Changing a nanobody against an AP2-like integrase domain

The target was an AP2-like integrase N-terminal domain-containing protein from Lactobacillaceae.

Target sequence: MLFFGNHGDYEVTCKFLDKKGQRIAKKRICHNVSKKEARDGMMNYITNQFSESIDIAHPIKVVAKPTTSR

Starting nanobody, numbered sequentially along the chain: QVQLQESGGGLVQAGGSLRLSCAASGRTSSTLAMGWFRQAPGKEREFVATIFLSLGPTYYTDSVKGRFTISRDNAKNTVYLQMNSLKPDDTAVYYCAARTTFTGALADAESYEYWGQGTQVTVSS

Modelled complex:
Amino acid sequence: MLFFGNHGDYEVTCKFLDKKGQRIAKKRICHNVSKKEARDGMMNYITNQFSESIDIAHPIKVVAKPTTSR
Amino acid sequence: QVQLQESGGGLVQAGGSLRLSCAASGRTSSTLAMGWFRQAPGKEREFVATIFLSLGPTYYTDSVKGRFTISRDNAKNTVYLQMNSLKPDDTAVYYCAARTTFTGALADAESYEYWGQGTQVTVSS
């Protein structure tokens, strides 16, 4: 029997600093995924799109919240 | 839990090369990234490199860029650090580390939950 909340829709927000000192915030809606899949997908996107421009000494914040948005 | 086992350390002359390995075992499926830190005598542990295991992006501290390469073999749950053009300043205990979260700085040791016991690298002049 599968558990509640195993797969659903999530709003994922990622905030980080680039090497030029800009604060970057990205938000995505992920459909039919687990919370872990939503966060991992966001991180794959961010590390792929922003690669070497991420300031590795500054905190990255990633938050996934359940959503009913369609 | 994840267990990490480093190998490949040793004594090498300046200008030489070494390859470190870190084998992960246990519940490795939730591991997001693995990396290397090092600690020289009398100094705090410092970030060297990390690799994200899914798509393979890599990040390095500035002092090792162009000389060190981190890579992965996901089938073996193993991460490697190829160290070329070694300098006496690279002498340290090298620790493998793993993280299951991406919150926190990529270079911050406190963002890594699992640690190996370390392997000594000594670079003679």
């Amino acid at each position: 029997m599968l558990f509640f909340g195993n797969h659903g829709d999530y709003e994922v927000t990622c905030k980080f600093l680039d090497k030029k000192g800009q604060r970057i915030a990205k938000k995505r809606i992920c459909h039919n995924v687990s919370k872990k899949e939503a966060r991992d997908g966001m991180m794959n996107y961010i590390t792929n799109q922003f690669s070497e421009s991420i300031d590795i000494a500054h905190p990255i914040k990633v938050v996934a919240k359940p959503t009913t948005s369609r | 839990q994840v267990q990490l086992q480093e190998s490949g350390g040793g004594l090498v002359q300046a200008g030489g090369s070494l390859r470190l390995s870190c084998a992960a075992s246990g519940r490795t499926s939730s591991t997001l990234a693995m990396g290397w830190f090092r600690q020289a005598p009398g100094k705090e542990r410092e970030f060297v490199a990390t690799i994200f295991l899914s798509l393979g992006p890599t990040y390095y501290t500035d002092s090792v860029k162009g000389r060190f390469t981190i890579s992965r073999d996901n089938a073996k749950n193993t991460v490697y650090l190829q160290m070329n053009s070694l300098k006496p300043d690279d002498t340290a205990v090298y620790y493998c580390a793993a993280r299951t979260t991406f919150t926190g700085a990529l270079a911050d040791a406190e963002s890594y939950e699992y640690w190996g016991q370390g392997t000594q690298v000594t670079v003679s002049s």

All structures and binding effects here were computed, and none were measured.

The first step made S30Q in the binder's CDR1, where Ser30 had no lasting contact with the target. Predicted binding came out about equal to that of the starting design, which remained the reference, the best design so far. The longer glutamine only grazed target Lys36, apparently too lightly to matter.

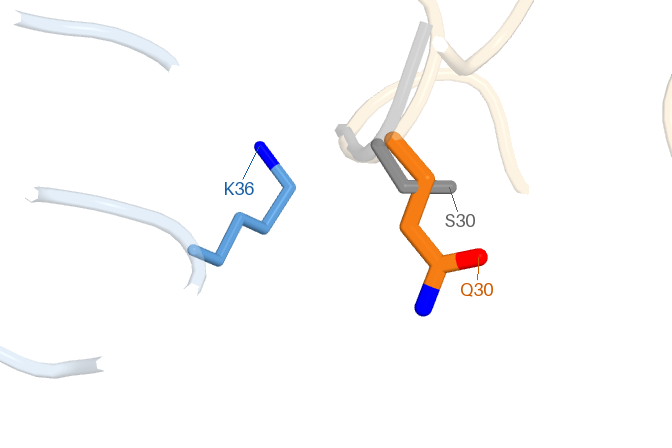
S30Q near target Lys36, with the old side chain gray, the new one orange and target residues blue. The close-ups each come from a single predicted structure, whose polar contacts are dashed; the text follows the consensus of the predictions, so the two can differ.

Next came F52N+L106W. In CDR2, Phe52 lay against target Met43 and Thr47, while Leu106 in CDR3 touched target Ile56 and Ile60 and made a backbone hydrogen bond with Ile56. By prediction, this variant may well bind far less tightly than the reference. It had no reliable pose. Asparagine could have left a nonpolar patch uncovered, or tryptophan could have crowded the isoleucines.

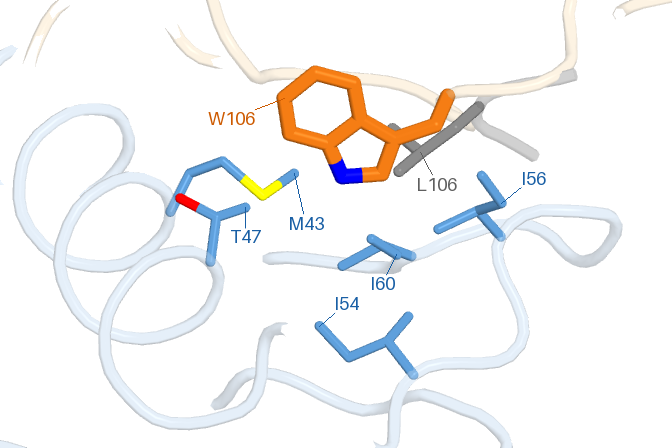
L106W with target Met43, Thr47, Ile56 and Ile60.

Y59Q replaced a CDR2 tyrosine that rested on target Thr47, Ser51 and Ile56. The binder's predicted grip loosened, and the complex could not be placed with confidence. A narrow, polar glutamine probably could not cover that surface as the broad ring had.

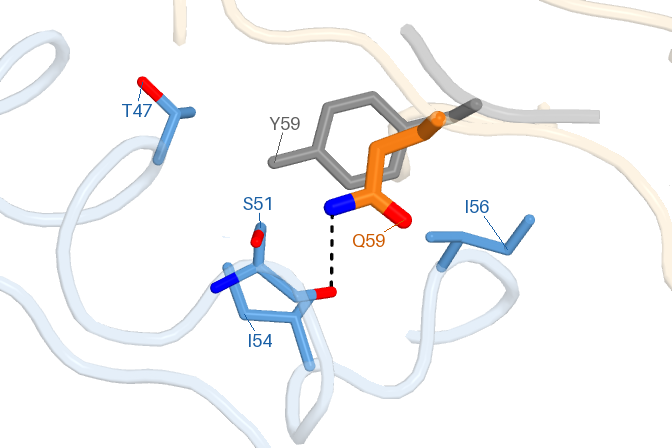
Y59Q with target Thr47, Ser51 and Ile56.

S54P changed a CDR2 serine that just brushed target Asn44. Computed affinity was lower than the reference's, with no dependable pose. So faint a contact explains little, but proline restricts the backbone and may have distorted the loop.

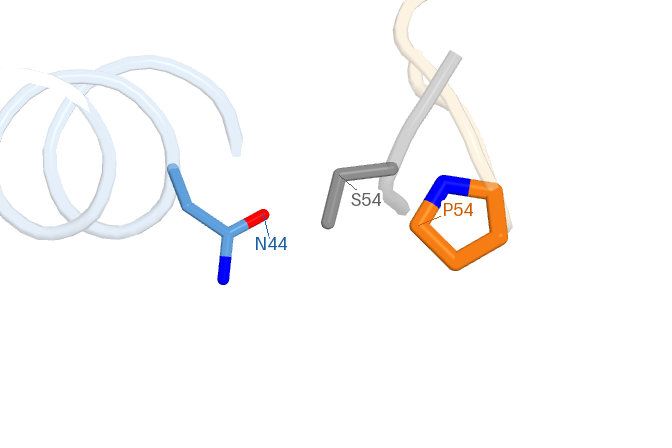
S54P beside target Asn44.

The next step was L55G+T103V. Leu55 in CDR2 leaned on target Asn44, and Thr103 in CDR3 skimmed target Ile60, Lys61 and Val62. Predicted binding came out weaker than for the reference. Gly55 hardly reached Asn44, and Val103 stayed in faint contact with Ile60 and Val62. Losing the leucine's packing was a plausible cost, though either change could have been responsible.

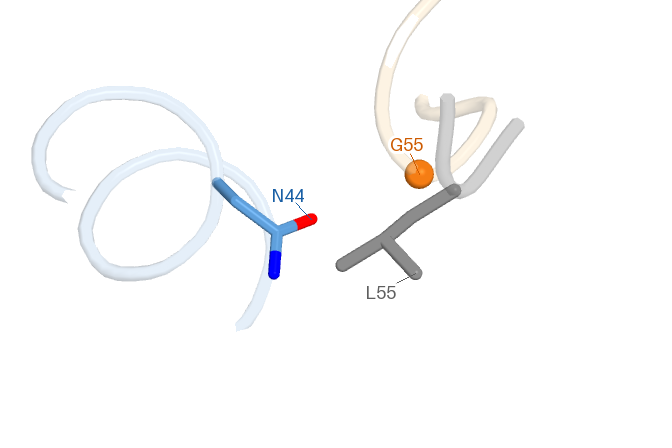
L55G beside target Asn44.

T103V was then made alone, at the same threonine bordering target Ile60, Lys61 and Val62. This variant may well bind less tightly than the reference, the prediction suggested, and its pose was uncertain. Valine has nearly the shape of threonine but a methyl in place of the hydroxyl, so the hydroxyl probably mattered.

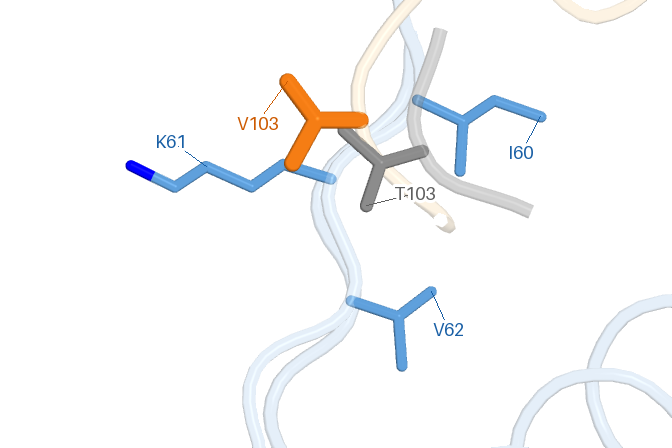
T103V with target Ile60, Lys61 and Val62.

F52Y+L55R altered two CDR2 residues, the phenylalanine on target Met43 and Thr47 and the leucine on target Asn44. The modelled grip became much looser, and no convincing pose emerged. Burying a tyrosine hydroxyl may have been costly, as may fitting in arginine's large charged tip.

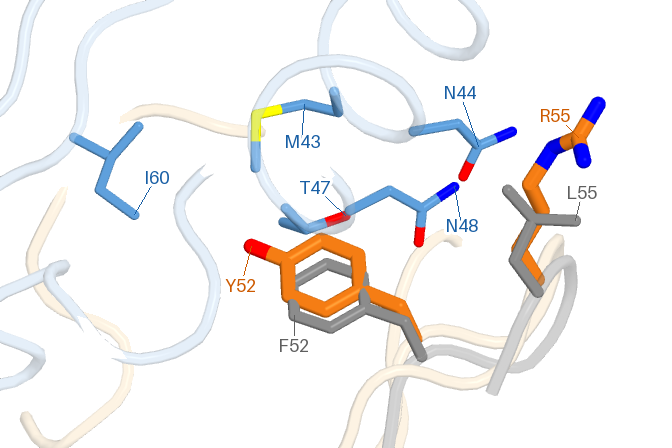
F52Y+L55R with target Met43, Asn44, Thr47 and Asn48.

L55K+F102M again replaced the leucine on target Asn44, along with a CDR3 phenylalanine that sat against target Met43 and Val62. Predicted affinity was higher, and this variant became the reference. Lys55 only brushed Asn44, while Met102 nestled against Met43 and Ile60. Flexible methionine may have fitted this nonpolar patch better than a rigid ring, but neither change was tried alone.

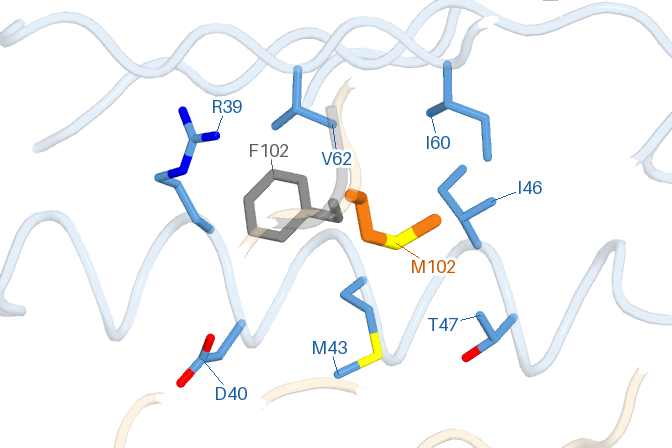
F102M with target Met43, Ile60 and Val62.

A105F+L106M changed neighbors in CDR3. Ala105 touched target Ala57 and His58, and Leu106 lay on target Ile56 and Ile60, hydrogen-bonded to the Ile56 backbone. Computed binding came out far weaker than for the reference, without a trustworthy pose. The chains ran close together here, so a phenyl ring may not have fitted, though losing leucine's branched shape could also have hurt.

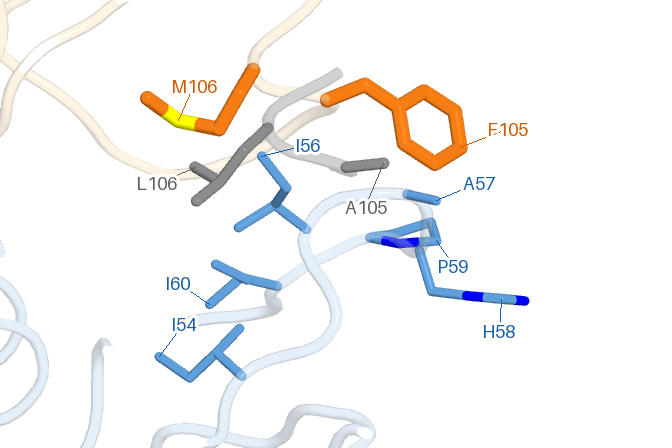
A105F+L106M with target Ile56, Ala57, His58 and Ile60.

Then came Y59L+T103N. In the current reference, binder Tyr59 covered target Ser51 and Ile56 and hydrogen-bonded to the Ser51 backbone, while binder Thr103 bonded to the backbone of target Val62. This variant may well be a weaker binder than the reference, going by the prediction. Asn103 kept the Val62 bond, but Leu59 kept only the packing on Ser51. Elsewhere, binder Lys55 settled on target Asn44, and binder Asp62 and Lys65 formed salt bridges with target Lys19 and Glu52, respectively. These gains apparently did not make up for the tyrosine's lost reach and hydroxyl, although T103N may have shared the blame.

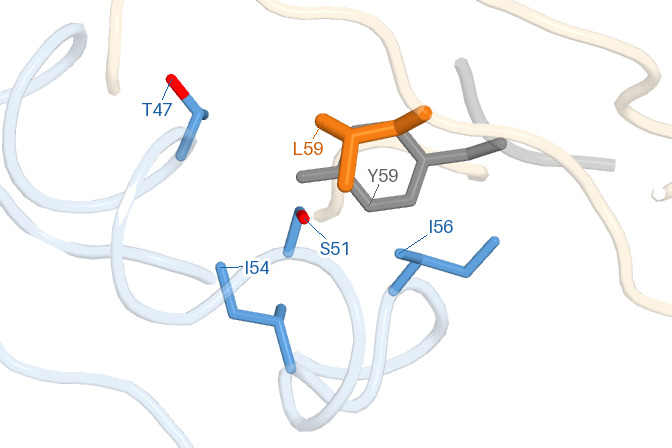
Y59L with target Thr47, Ser51 and Ile56.

K55L+P57I changed the CDR2 lysine that grazed target Asn44 and a nearby proline that rested on target Thr47. The predicted grip tightened, and both changes entered the reference. The restored Leu55 lay against target Asn44 and Asn48, and Ile57 kept the Thr47 contact. Two branched, nonpolar side chains probably covered this helix face more fully, though their separate contributions were unknown.

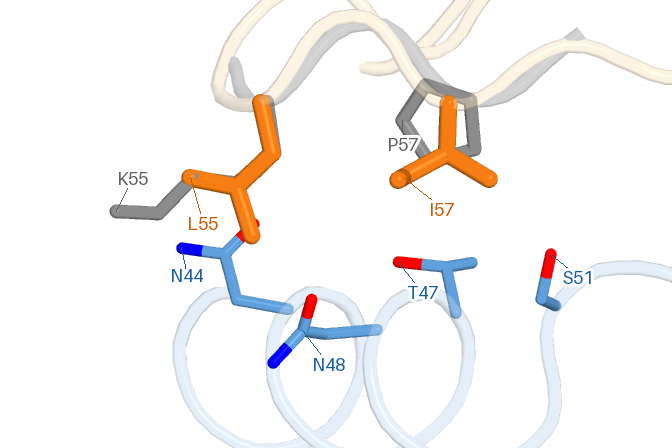
K55L+P57I with target Asn44, Thr47, Asn48 and Ser51.

G104H+A107V enlarged two small CDR3 residues. Gly104 made a backbone hydrogen bond with target Ile60, and Ala107 both touched target Ile56 and bonded to its backbone. Computed affinity fell far below the reference's, and no pose was credible. Such bonds need the backbones to approach closely, which either added side chain could have prevented.

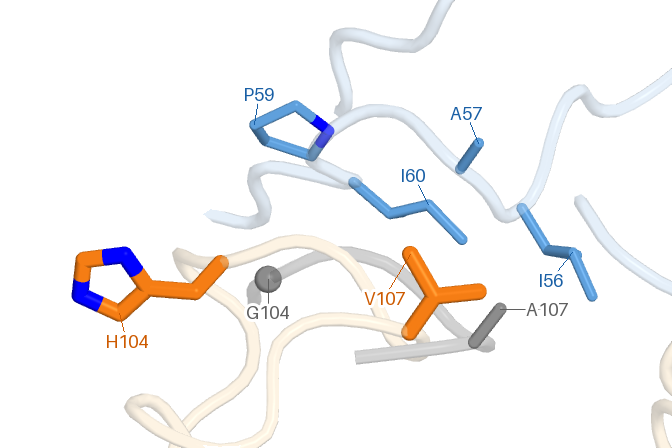
G104H+A107V with target Ile56, Ala57, Pro59 and Ile60.

R99L replaced a CDR3 arginine that had no persistent contact with the target. Predicted binding came out stronger, making this the new reference. Leu99 had no steady contact either, but other contacts shifted. Binder Leu32 now met target Asp40, binder Ile57 reached target Asn48, and the backbone of binder Thr100 bonded to target Lys36. Meanwhile, binder Met102 and Leu106 lost packing on target Val62 and Ile60, respectively. The effect seemed indirect, perhaps from reseating the loops or removing a positive charge from a binder facing a lysine-rich target.

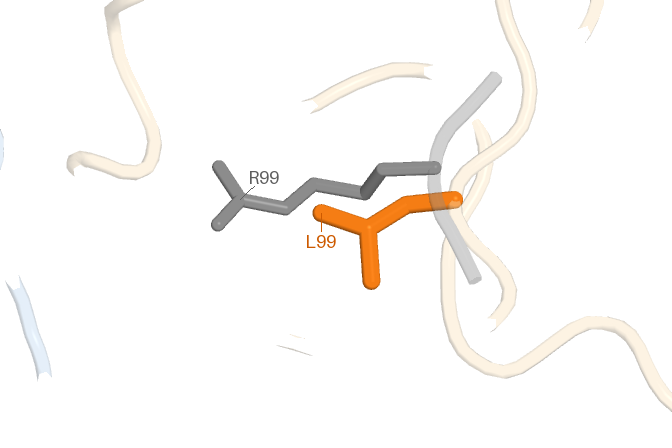
R99L, with no target residue close enough to be drawn.

T100N+G104V changed two CDR3 residues that bonded through their backbones, Thr100 to target Lys36 and Gly104 to target Ile60. In the model, this variant may well bind far less tightly than the reference. Its placement was unreliable. As with histidine earlier, a side chain at 104 may have obstructed the backbone pairing, but both results involved a second change.

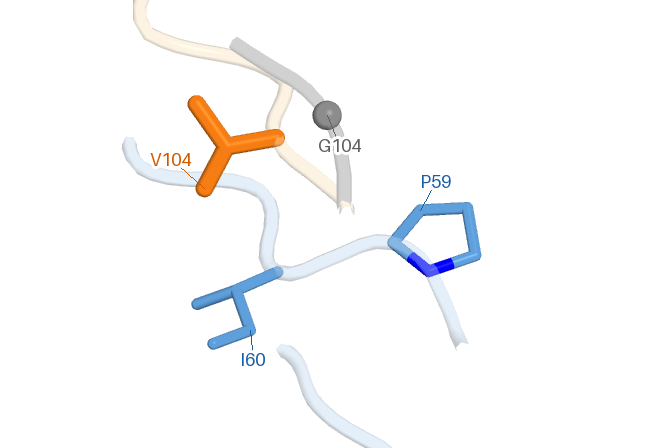
G104V with target Pro59 and Ile60.

S54V returned to the CDR2 serine at the edge of target Asn44. The binder's computed grip tightened, and the change was carried forward. Val54 also only skimmed Asn44, so the contacts did not explain the gain. Valine may have steadied the loop while keeping the backbone NH that proline lacks.

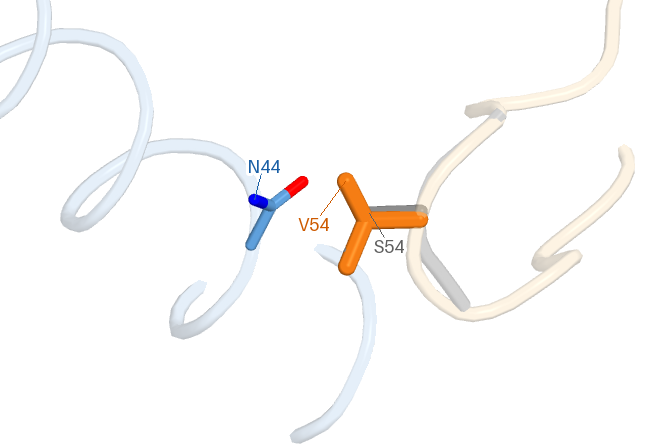
S54V beside target Asn44.

L55N put a polar amide in place of the CDR2 leucine lying on target Asn44 and Asn48. Predicted affinity was far lower than the reference's, even though Asn55 hydrogen-bonded to target Asn44 and Thr47. Binder Met102 gained packing and a backbone bond with target Val62, and the backbone of binder Ser29 bonded to target Lys36, but binder Ser30 and Thr100 lost their bonds to that lysine. Hydrogen bonds that merely replace those to water can be worth little, and the site probably benefited more from a nonpolar chain, which even lysine had partly supplied.

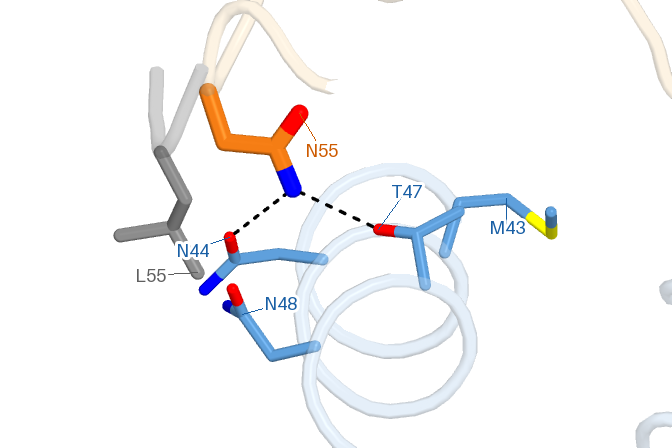
L55N with target Met43, Asn44, Thr47 and Asn48.

F52Y+L106I changed the CDR2 phenylalanine on target Met43 and Thr47 and the CDR3 leucine that touched and backbone-bonded to target Ile56. Modelled binding came out much weaker than for the reference, with no secure pose. Both variants carrying Tyr52 fared badly, which cast suspicion on its hydroxyl, but isoleucine's branch next to the backbone could also have disturbed the Ile56 bond.

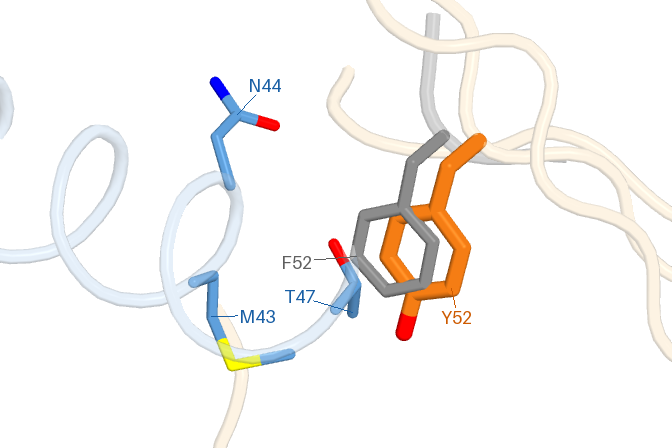
F52Y with target Met43, Asn44 and Thr47.

The best design overall was the one reached with S54V. It differed from the start by S54V+P57I+R99L+F102M, had a confidently modelled interface and was predicted to bind far better.

Final sequence: QVQLQESGGGLVQAGGSLRLSCAASGRTSSTLAMGWFRQAPGKEREFVATIFLVLGITYYTDSVKGRFTISRDNAKNTVYLQMNSLKPDDTAVYYCAALTTMTGALADAESYEYWGQGTQVTVSS

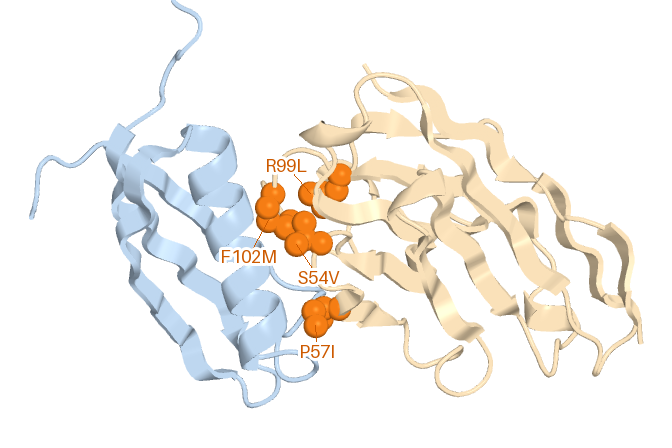
The final complex, with the target pale blue, the binder pale orange and the side chains that differ from the start as orange spheres.

The predictions favored nonpolar cover for the target's helical face from Asp40 to Asn48, even over its polar residues. On the binder, that meant Leu32 on Asp40 and Met43, Phe52 on Met43 and Thr47, Leu55 on Asn44 and Asn48, Ile57 on Thr47 and Asn48, and Met102 between Met43 and Ile60. Binder Tyr59 offered a ring to target Thr47, Ser51 and Ile56, and a hydroxyl to the Ser51 backbone.

Along the target loop from Ile56 to Ile60, the predictions favored close backbone pairing, with the binder keeping small Gly104, Ala105 and Ala107 around Leu106, and framework Phe47 also resting on Ile56. At the edges, target Lys36 took backbone bonds from binder Ser30 and Thr100, and target Glu52 paired with binder Lys65. With little or no direct contact, valine was preferred at binder position 54 and leucine at 99.

The single changes to avoid, by these predictions, were proline at 54, asparagine at 55, glutamine at 59 and valine at 103. Replacing Phe52 or Leu106, or enlarging positions 104, 105 and 107, also looked risky, although those changes were only ever tried in pairs.